Biochemist: Which surface of the target, 5-carboxymethyl-2-hydroxymuconate isomerase from Streptomyces, is in play for this 73-residue minibinder?

The target sequence is: MPHVHITLSPRITDVLDHSDLVTALNALVVDRSGSSGVSKTSMSPVETYGGGMVLHVEVALLHGRSPAVKAHLSEGVLELIATHLSKAGLEAVDLSVVVRDLPDSYRLSRGRSRAGTART

The starting binder is: SEEFDDLYDNFADMLDEYKSQLQFAKREGASEEDLETIRRSMRETMRLFLEIAREAGPEEYERALRLIRKVMA

A model of the two together, with the target as the first chain:
């Protein structure tokens, strides 16, 4: 289960199509990470000092993927975000992406219905 | 027990994720070293699950073994 966290300047949140971005981002992350499930994406508006607009993406994955796979994912996320920013008319955004491994203490539980499995 | 059923589902979800990651790595032509890294992580997860299941009881242990065998098939 990938975790995606987006930290971005408040001005970006005002003009960005959040639903479209999250949908495309989830699809890309699942495709390039080989995950069996939908990624969990969150956004946090933040103010940064000493610069213009920023957008940073952190993707956290279960351990085991090669550096090449993680770099390929990072590059894809970067390109996807840049495309969405351009469509929104935003050009002066400092964009960064990191892909990291989740620690061994990570535990996964999917909130899913169990209907239909325990029948009489 | 309901407590063990929740633990069972959590470990099943993690093993399913590792299995998907392994299948992906094979499709992408990953090296044997990369494949073994994923397999090692899966084995560590299975070992932890069996330790917990053993403490829960013999029926729980047999359930955990059946899941692990299914995943490794």
């Amino acid at each position: 289960m990938p975790h995606v966290h987006i930290t971005l300047s408040p001005r970006i949140t005002d003009v960005l199509d959040h639903s479209d971005l999250v949908t495309a981002l989830n699809a890309l992350v699942v495709d390039r990470s080989g995950s069996s499930g939908v990624s969990k994406t969150s956004m946090s508006p933040v103010e940064t000092y000493g610069g213009g607009m920023v957008l940073h993406v952190e993707v956290a994955l279960l351990h085991g993927r090669s550096p090449a796979v993680k770099a390929h994912l990072s590059e894809g996320v970067l390109e996807l975000i840049a495309t969405h920013l351009s469509k929104a008319g935003l050009e002066a955004v400092d964009l960064s992406v990191v892909v990291r491994d989740l620690p061994d203490s990570y535990r996964l539980s999917r909130g899913r219905s169990r209907a239909g499995t325990a029948r009489t | 027990s309901e407590e063990f059923d929740d633990l069972y589902d959590n470990f099943a979800d993690m093993l399913d994720e590792y299995k998907s990651q392994l299948q992906f790595a094979k499709r992408e032509g990953a090296s044997e070293e990369d494949l073994e890294t994923i397999r090692r992580s899966m084995r560590e997860t299975m070992r932890l699950f069996l330790e917990i299941a053993r403490e829960a009881g013999p029926e729980e242990y047999e359930r955990a073994l059946r899941l692990i065998r299914k995943v490794m098939a």

Structural biologist: A patch made mostly of loops, including the target's N-terminus, with a few helical residues. The starting binder has no reliable predicted placement. All structures here are computed, and every call of stronger or weaker binding rests on a prediction of the interface, not a measurement.

Biochemist: The first candidate combines M14Q, F24W and L48M. What happens?

Structural biologist: It is expected to be a stronger binder and becomes the incumbent, the design that receives the next substitutions. On binder helix 1, W24 lies against target R32, S33, G34 and V69 and hydrogen-bonds to the D31 backbone, while Q14 meets target L62. On helix 2, M48 grazes target D104 and R107. This candidate alone cannot apportion the credit.

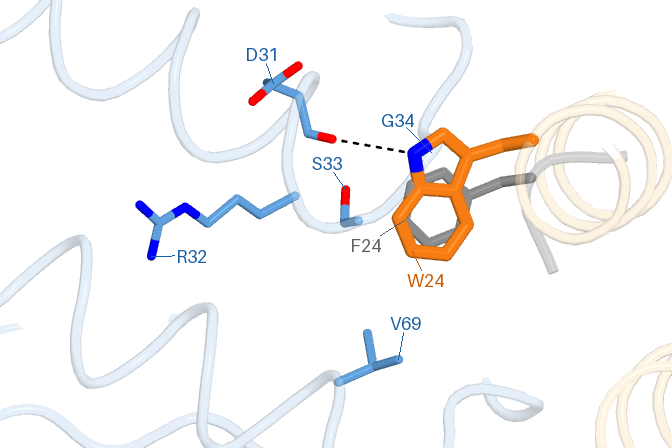
F24W beside target D31, R32, S33, G34 and V69, with the old side chain gray, the new one orange and target residues blue. Dashes in these pictures mark polar contacts in a single prediction; only those that persist from model to model count as bonds in the text.

Biochemist: What about Q14R with D16L, both in helix 1?

Structural biologist: A much weaker binder is expected. Q14 rests against target L62 and D16 brushes target S36, but after the substitutions the binder cannot be reliably placed. Arginine may be unwelcome near the target's positive R107, though the lost aspartate could also matter.

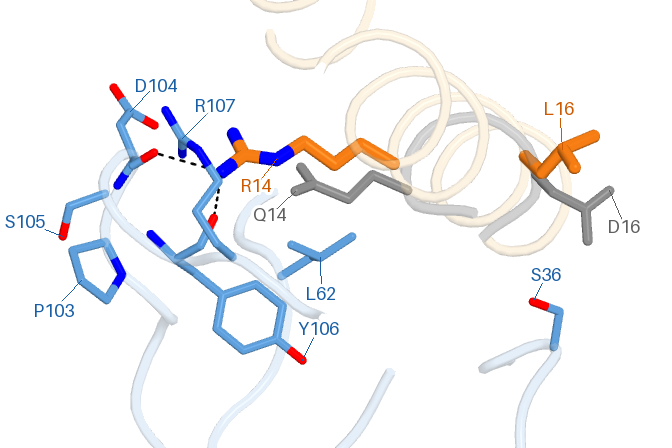
Q14R and D16L, with target residues including S36, L62 and R107.

Biochemist: And F11W with D13P, on the same helix?

Structural biologist: That is expected to be a weaker binder. In the incumbent, F11 skims target R107, while D13 contacts target M1 and forms a salt bridge with R110. The candidate has no convincing docked arrangement. Proline removes the charge and tends to break helices, making it a plausible but unproven culprit.

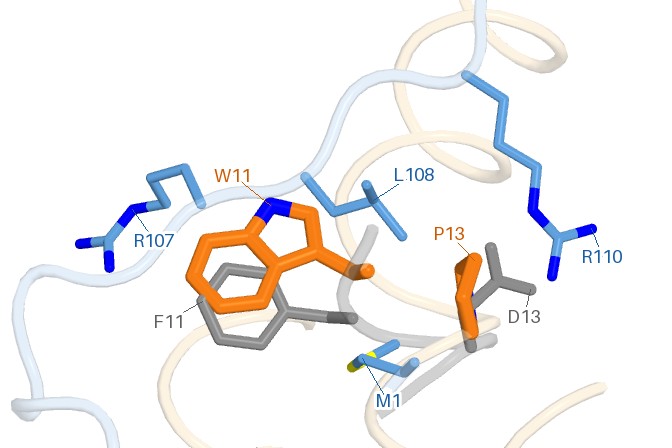
D13P and F11W near target M1, R107, L108 and R110.

Biochemist: How do N10S in helix 1 and T37L in helix 2 fare?

Structural biologist: The pair is expected to make a stronger binder, and both are kept. The smaller S10 preserves asparagine's hydrogen bond to the target L108 backbone but gives up contact with R107. Binder position 37 shifts from target G64 to S66, and binder S20 loses its hold on target S36. These exchanges do not obviously explain the gain.

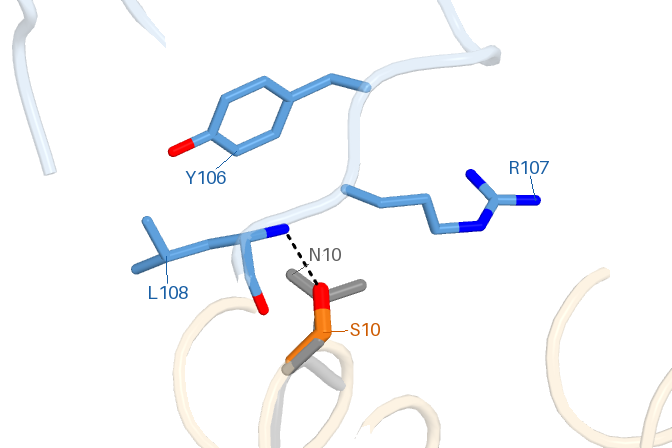
N10S beside target Y106, R107 and L108.

Biochemist: What comes of D9V, S20F and L37I together?

Structural biologist: The candidate is expected to be a far weaker binder, with no dependable placement. In the incumbent's helix 1, D9 forms a salt bridge with target R119 and S20 hydrogen-bonds to the target G34 backbone; binder L37 meets target S66. Valine and phenylalanine side chains cannot supply those polar bonds, and the ring may crowd the loop, but the effects cannot be separated.

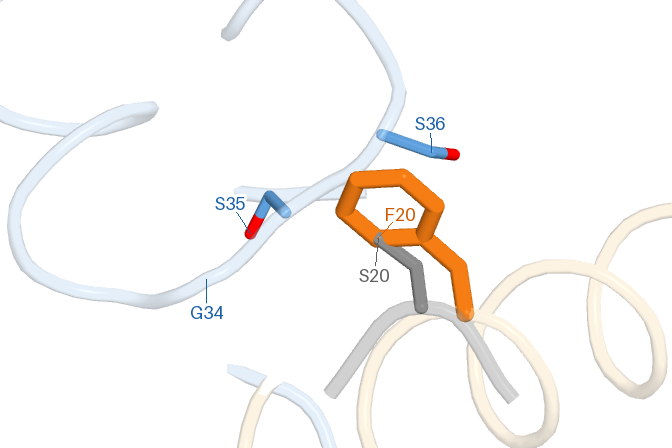
S20F next to target G34, S35 and S36.

Biochemist: What does Y18H do alone, in helix 1?

Structural biologist: It is expected to give a weaker binder. Either ring contacts target L62, and contacts even appear elsewhere, including a hydrogen bond from binder S41 to target H63. The contacts leave the decline unexplained; perhaps the smaller, more polar histidine covers the leucine less well.

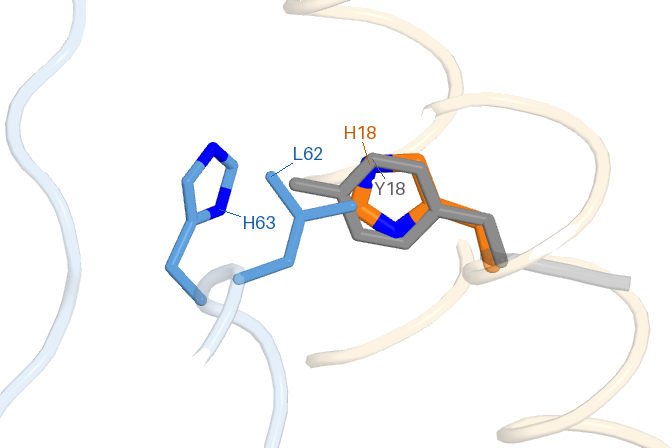
Y18H with target L62 and H63.

Biochemist: And Y8F plus W24S?

Structural biologist: The expectation is a much weaker binder, whose position is uncertain. Y8, in helix 1, has no persistent target contact, whereas W24 spans target D31 through G34 and V69. Serine is too small to cover that patch, so I suspect the change at 24.

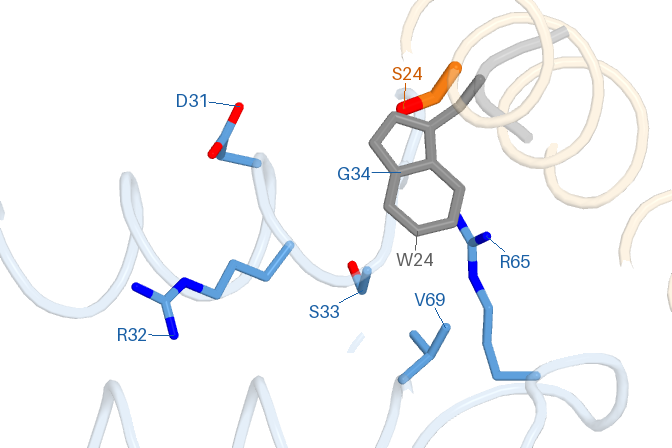
W24S amid target D31 through G34, R65 and V69.

Biochemist: Suppose W24Q comes with L37F and I38V?

Structural biologist: Again a far weaker binder is expected, without a trustworthy placement. Glutamine can donate a hydrogen bond, as W24 does to target D31, but lacks the broad ring. The helix 2 substitutions may contribute too, since L37 and I38 sit against target S66 and G64, respectively.

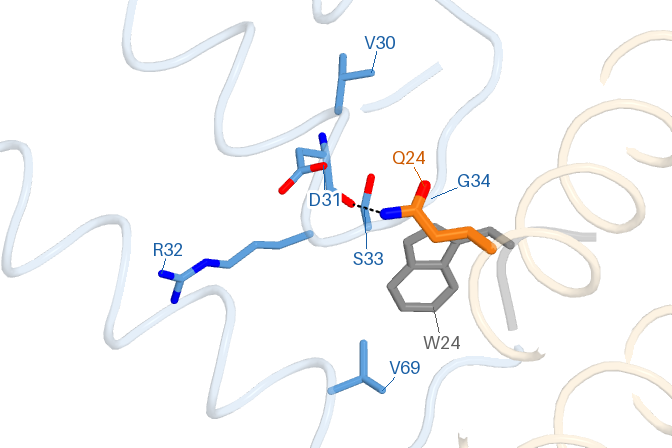
W24Q facing target V30 through G34 and V69.

Biochemist: How about D34G, in helix 2?

Structural biologist: It is expected to be a much weaker binder. Binder D34 only grazes target G64 and S66, glycine makes no lasting contact, and binder S20 regains target S36. That hardly accounts for so large a drop. Possibly the flexible glycine destabilizes the early part of helix 2.

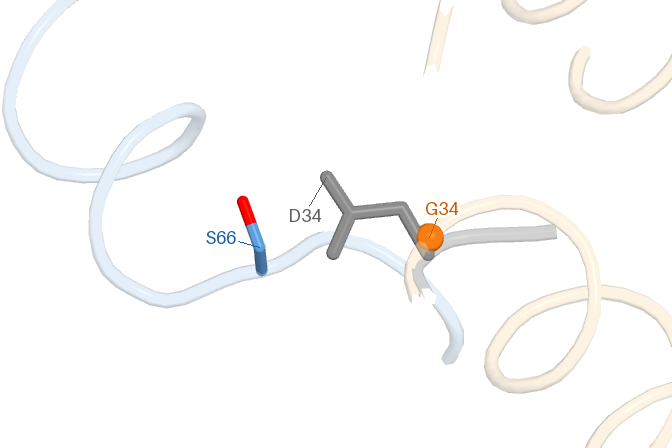
D34G near target S66.

Biochemist: What happens with W24F, restoring the starting residue?

Structural biologist: That reversion alone is expected to yield a far weaker binder, no longer placed with confidence. Phenylalanine is aromatic but smaller, and has no ring NH to offer the target D31 backbone. With the serine and glutamine candidates, this suggests the site favors tryptophan's combination of breadth and hydrogen bonding.

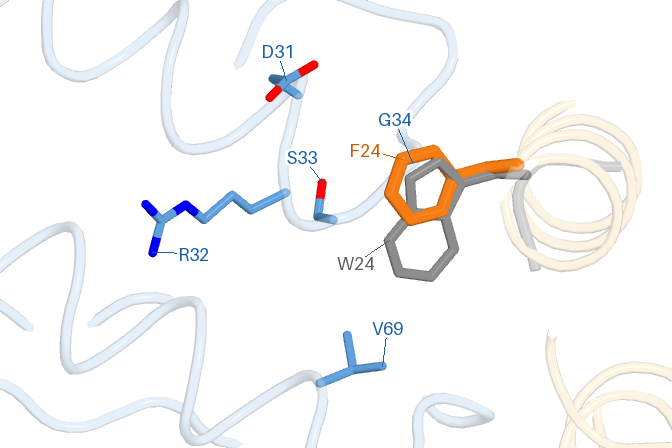
W24F against target D31 through G34 and V69.

Biochemist: And E17M, in helix 1?

Structural biologist: Here too a much weaker binder is expected. E17 hydrogen-bonds to the target's M1 and S36 backbones and to its S35 and S36 side chains, touches L62, and forms a salt bridge with R65. With methionine, no reliable complex emerges, probably because similar length cannot replace a carboxylate in that polar network.

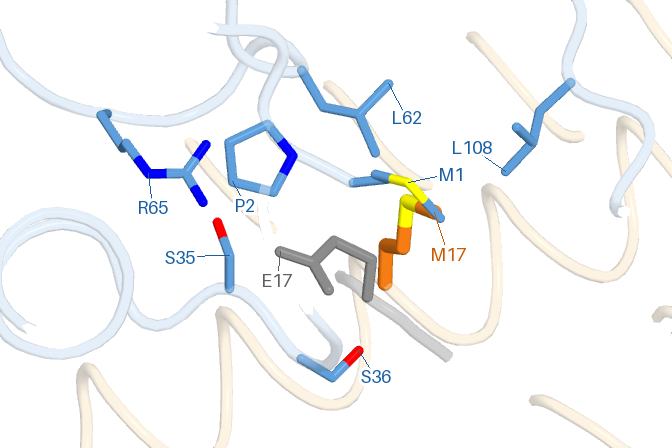
E17M among target residues including M1, S35, S36, L62 and R65.

Biochemist: What about Q21M, a helical turn along?

Structural biologist: This one is expected to be a stronger binder and becomes the incumbent. Glutamine hydrogen-bonds to the target H63 backbone and contacts R65; methionine lies along G64 and R65. Binder Y18 now bonds to that H63 backbone and binder S20 to the backbone of target S36, although binder I38 loses contact with target G64. A flexible nonpolar chain may fit better here while a neighbor satisfies the backbone.

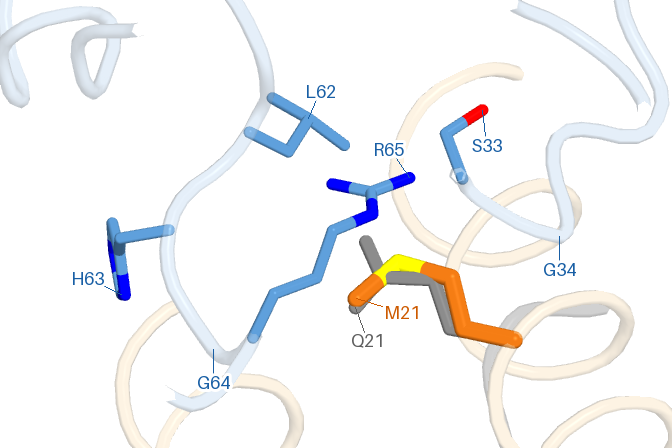
Q21M with target S33, G34 and L62 through R65.

Biochemist: How does F11Y with E44K compare?

Structural biologist: It is expected to bind about as well, so the incumbent stays. Either ring at binder position 11 leans on target R107, which binder L7 now also reaches. In helix 2, K44 forms a salt bridge with target D104, where E44 has no regular partner. Added contacts need not improve predicted binding.

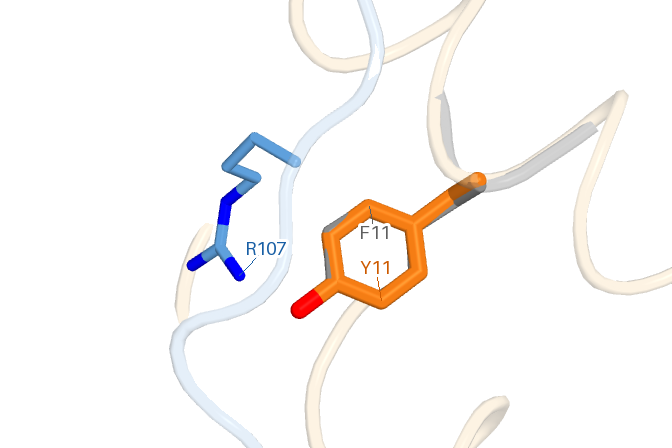
F11Y alongside target R107.

Biochemist: And Y18M?

Structural biologist: A weaker binder is expected. Methionine still meets target L62 but cannot make tyrosine's hydrogen bond to the H63 backbone. Binder S41 picks up a bond to that backbone, but among other shifts, binder E17 loses its salt bridge to target R65. Since histidine also falls short, tyrosine's ring and reach may both matter.

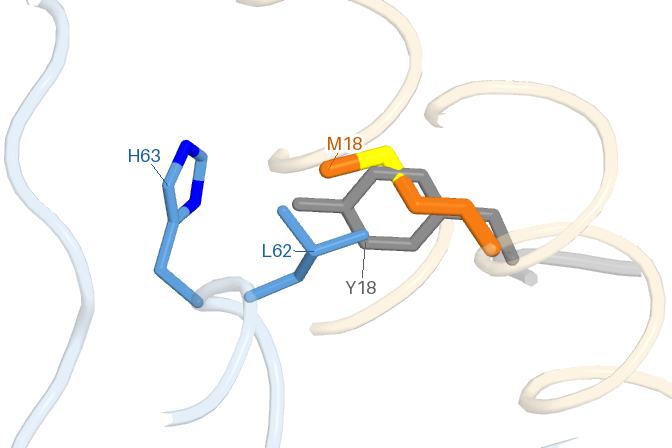
Y18M beside target L62 and H63.

Biochemist: What does A30L do, in the binder's connecting loop?

Structural biologist: It is expected to produce a stronger binder, and is carried forward. Alanine has no sustained target contact, while leucine just reaches target V69. Binder D34 gains a hydrogen bond to target S66, and binder L37 settles against the same serine, so the benefit may come partly from seating helix 2.

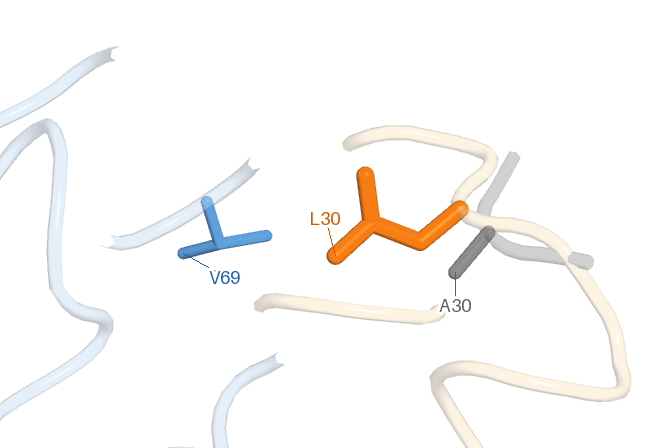
A30L near target V69.

Biochemist: And S41A, in helix 2?

Structural biologist: Predicted binding is essentially unchanged, and the incumbent stands. Alanine keeps serine's contact with target H63 but drops the hydrogen bond, suggesting that the hydroxyl is dispensable.

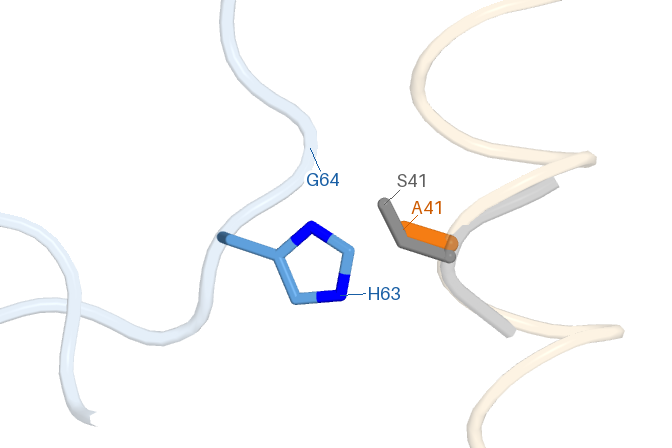
S41A with target H63 and G64.

Biochemist: Which design comes out best overall?

Structural biologist: The one carrying N10S, M14Q, Q21M, F24W, A30L, T37L and L48M. It is expected to be a far stronger binder than the start, with a confidently modelled interface.

Its sequence is: SEEFDDLYDSFADQLDEYKSMLQWAKREGLSEEDLELIRRSMRETMRMFLEIAREAGPEEYERALRLIRKVMA

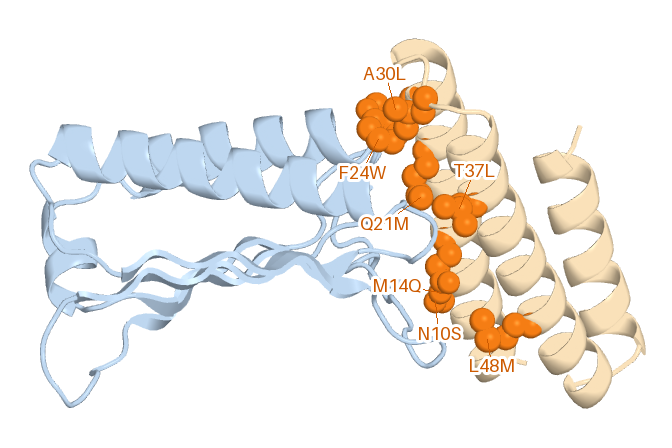
The final complex, with the target pale blue, the binder pale orange and side chains that differ from the start as orange spheres.

Biochemist: So what does this target want from a binder?

Structural biologist: The predictions favor a helix that hydrogen-bonds to the target's exposed backbone while covering the neighboring side chains. Single substitutions make the clearest case for tryptophan at binder position 24, over target D31 through G34 and V69, and glutamate at 17, among target M1, S35 and S36. They also favor tyrosine at 18 by target L62 and H63, methionine at 21 against target R65, leucine at 30, and aspartate over glycine at 34, near target S66.

Binder S10, D13, Q14, S20, L37 and M48 extend the interface, though their evidence comes from combined substitutions. Alanine is tolerated at 41, as are tyrosine at 11 and lysine at 44 together.

The predictions argue against shrinking W24, making position 17 nonpolar, replacing Y18 with histidine or methionine, and putting glycine at 34. Less certainly, they discourage proline at 13, arginine at 14 and a bulky ring at 20.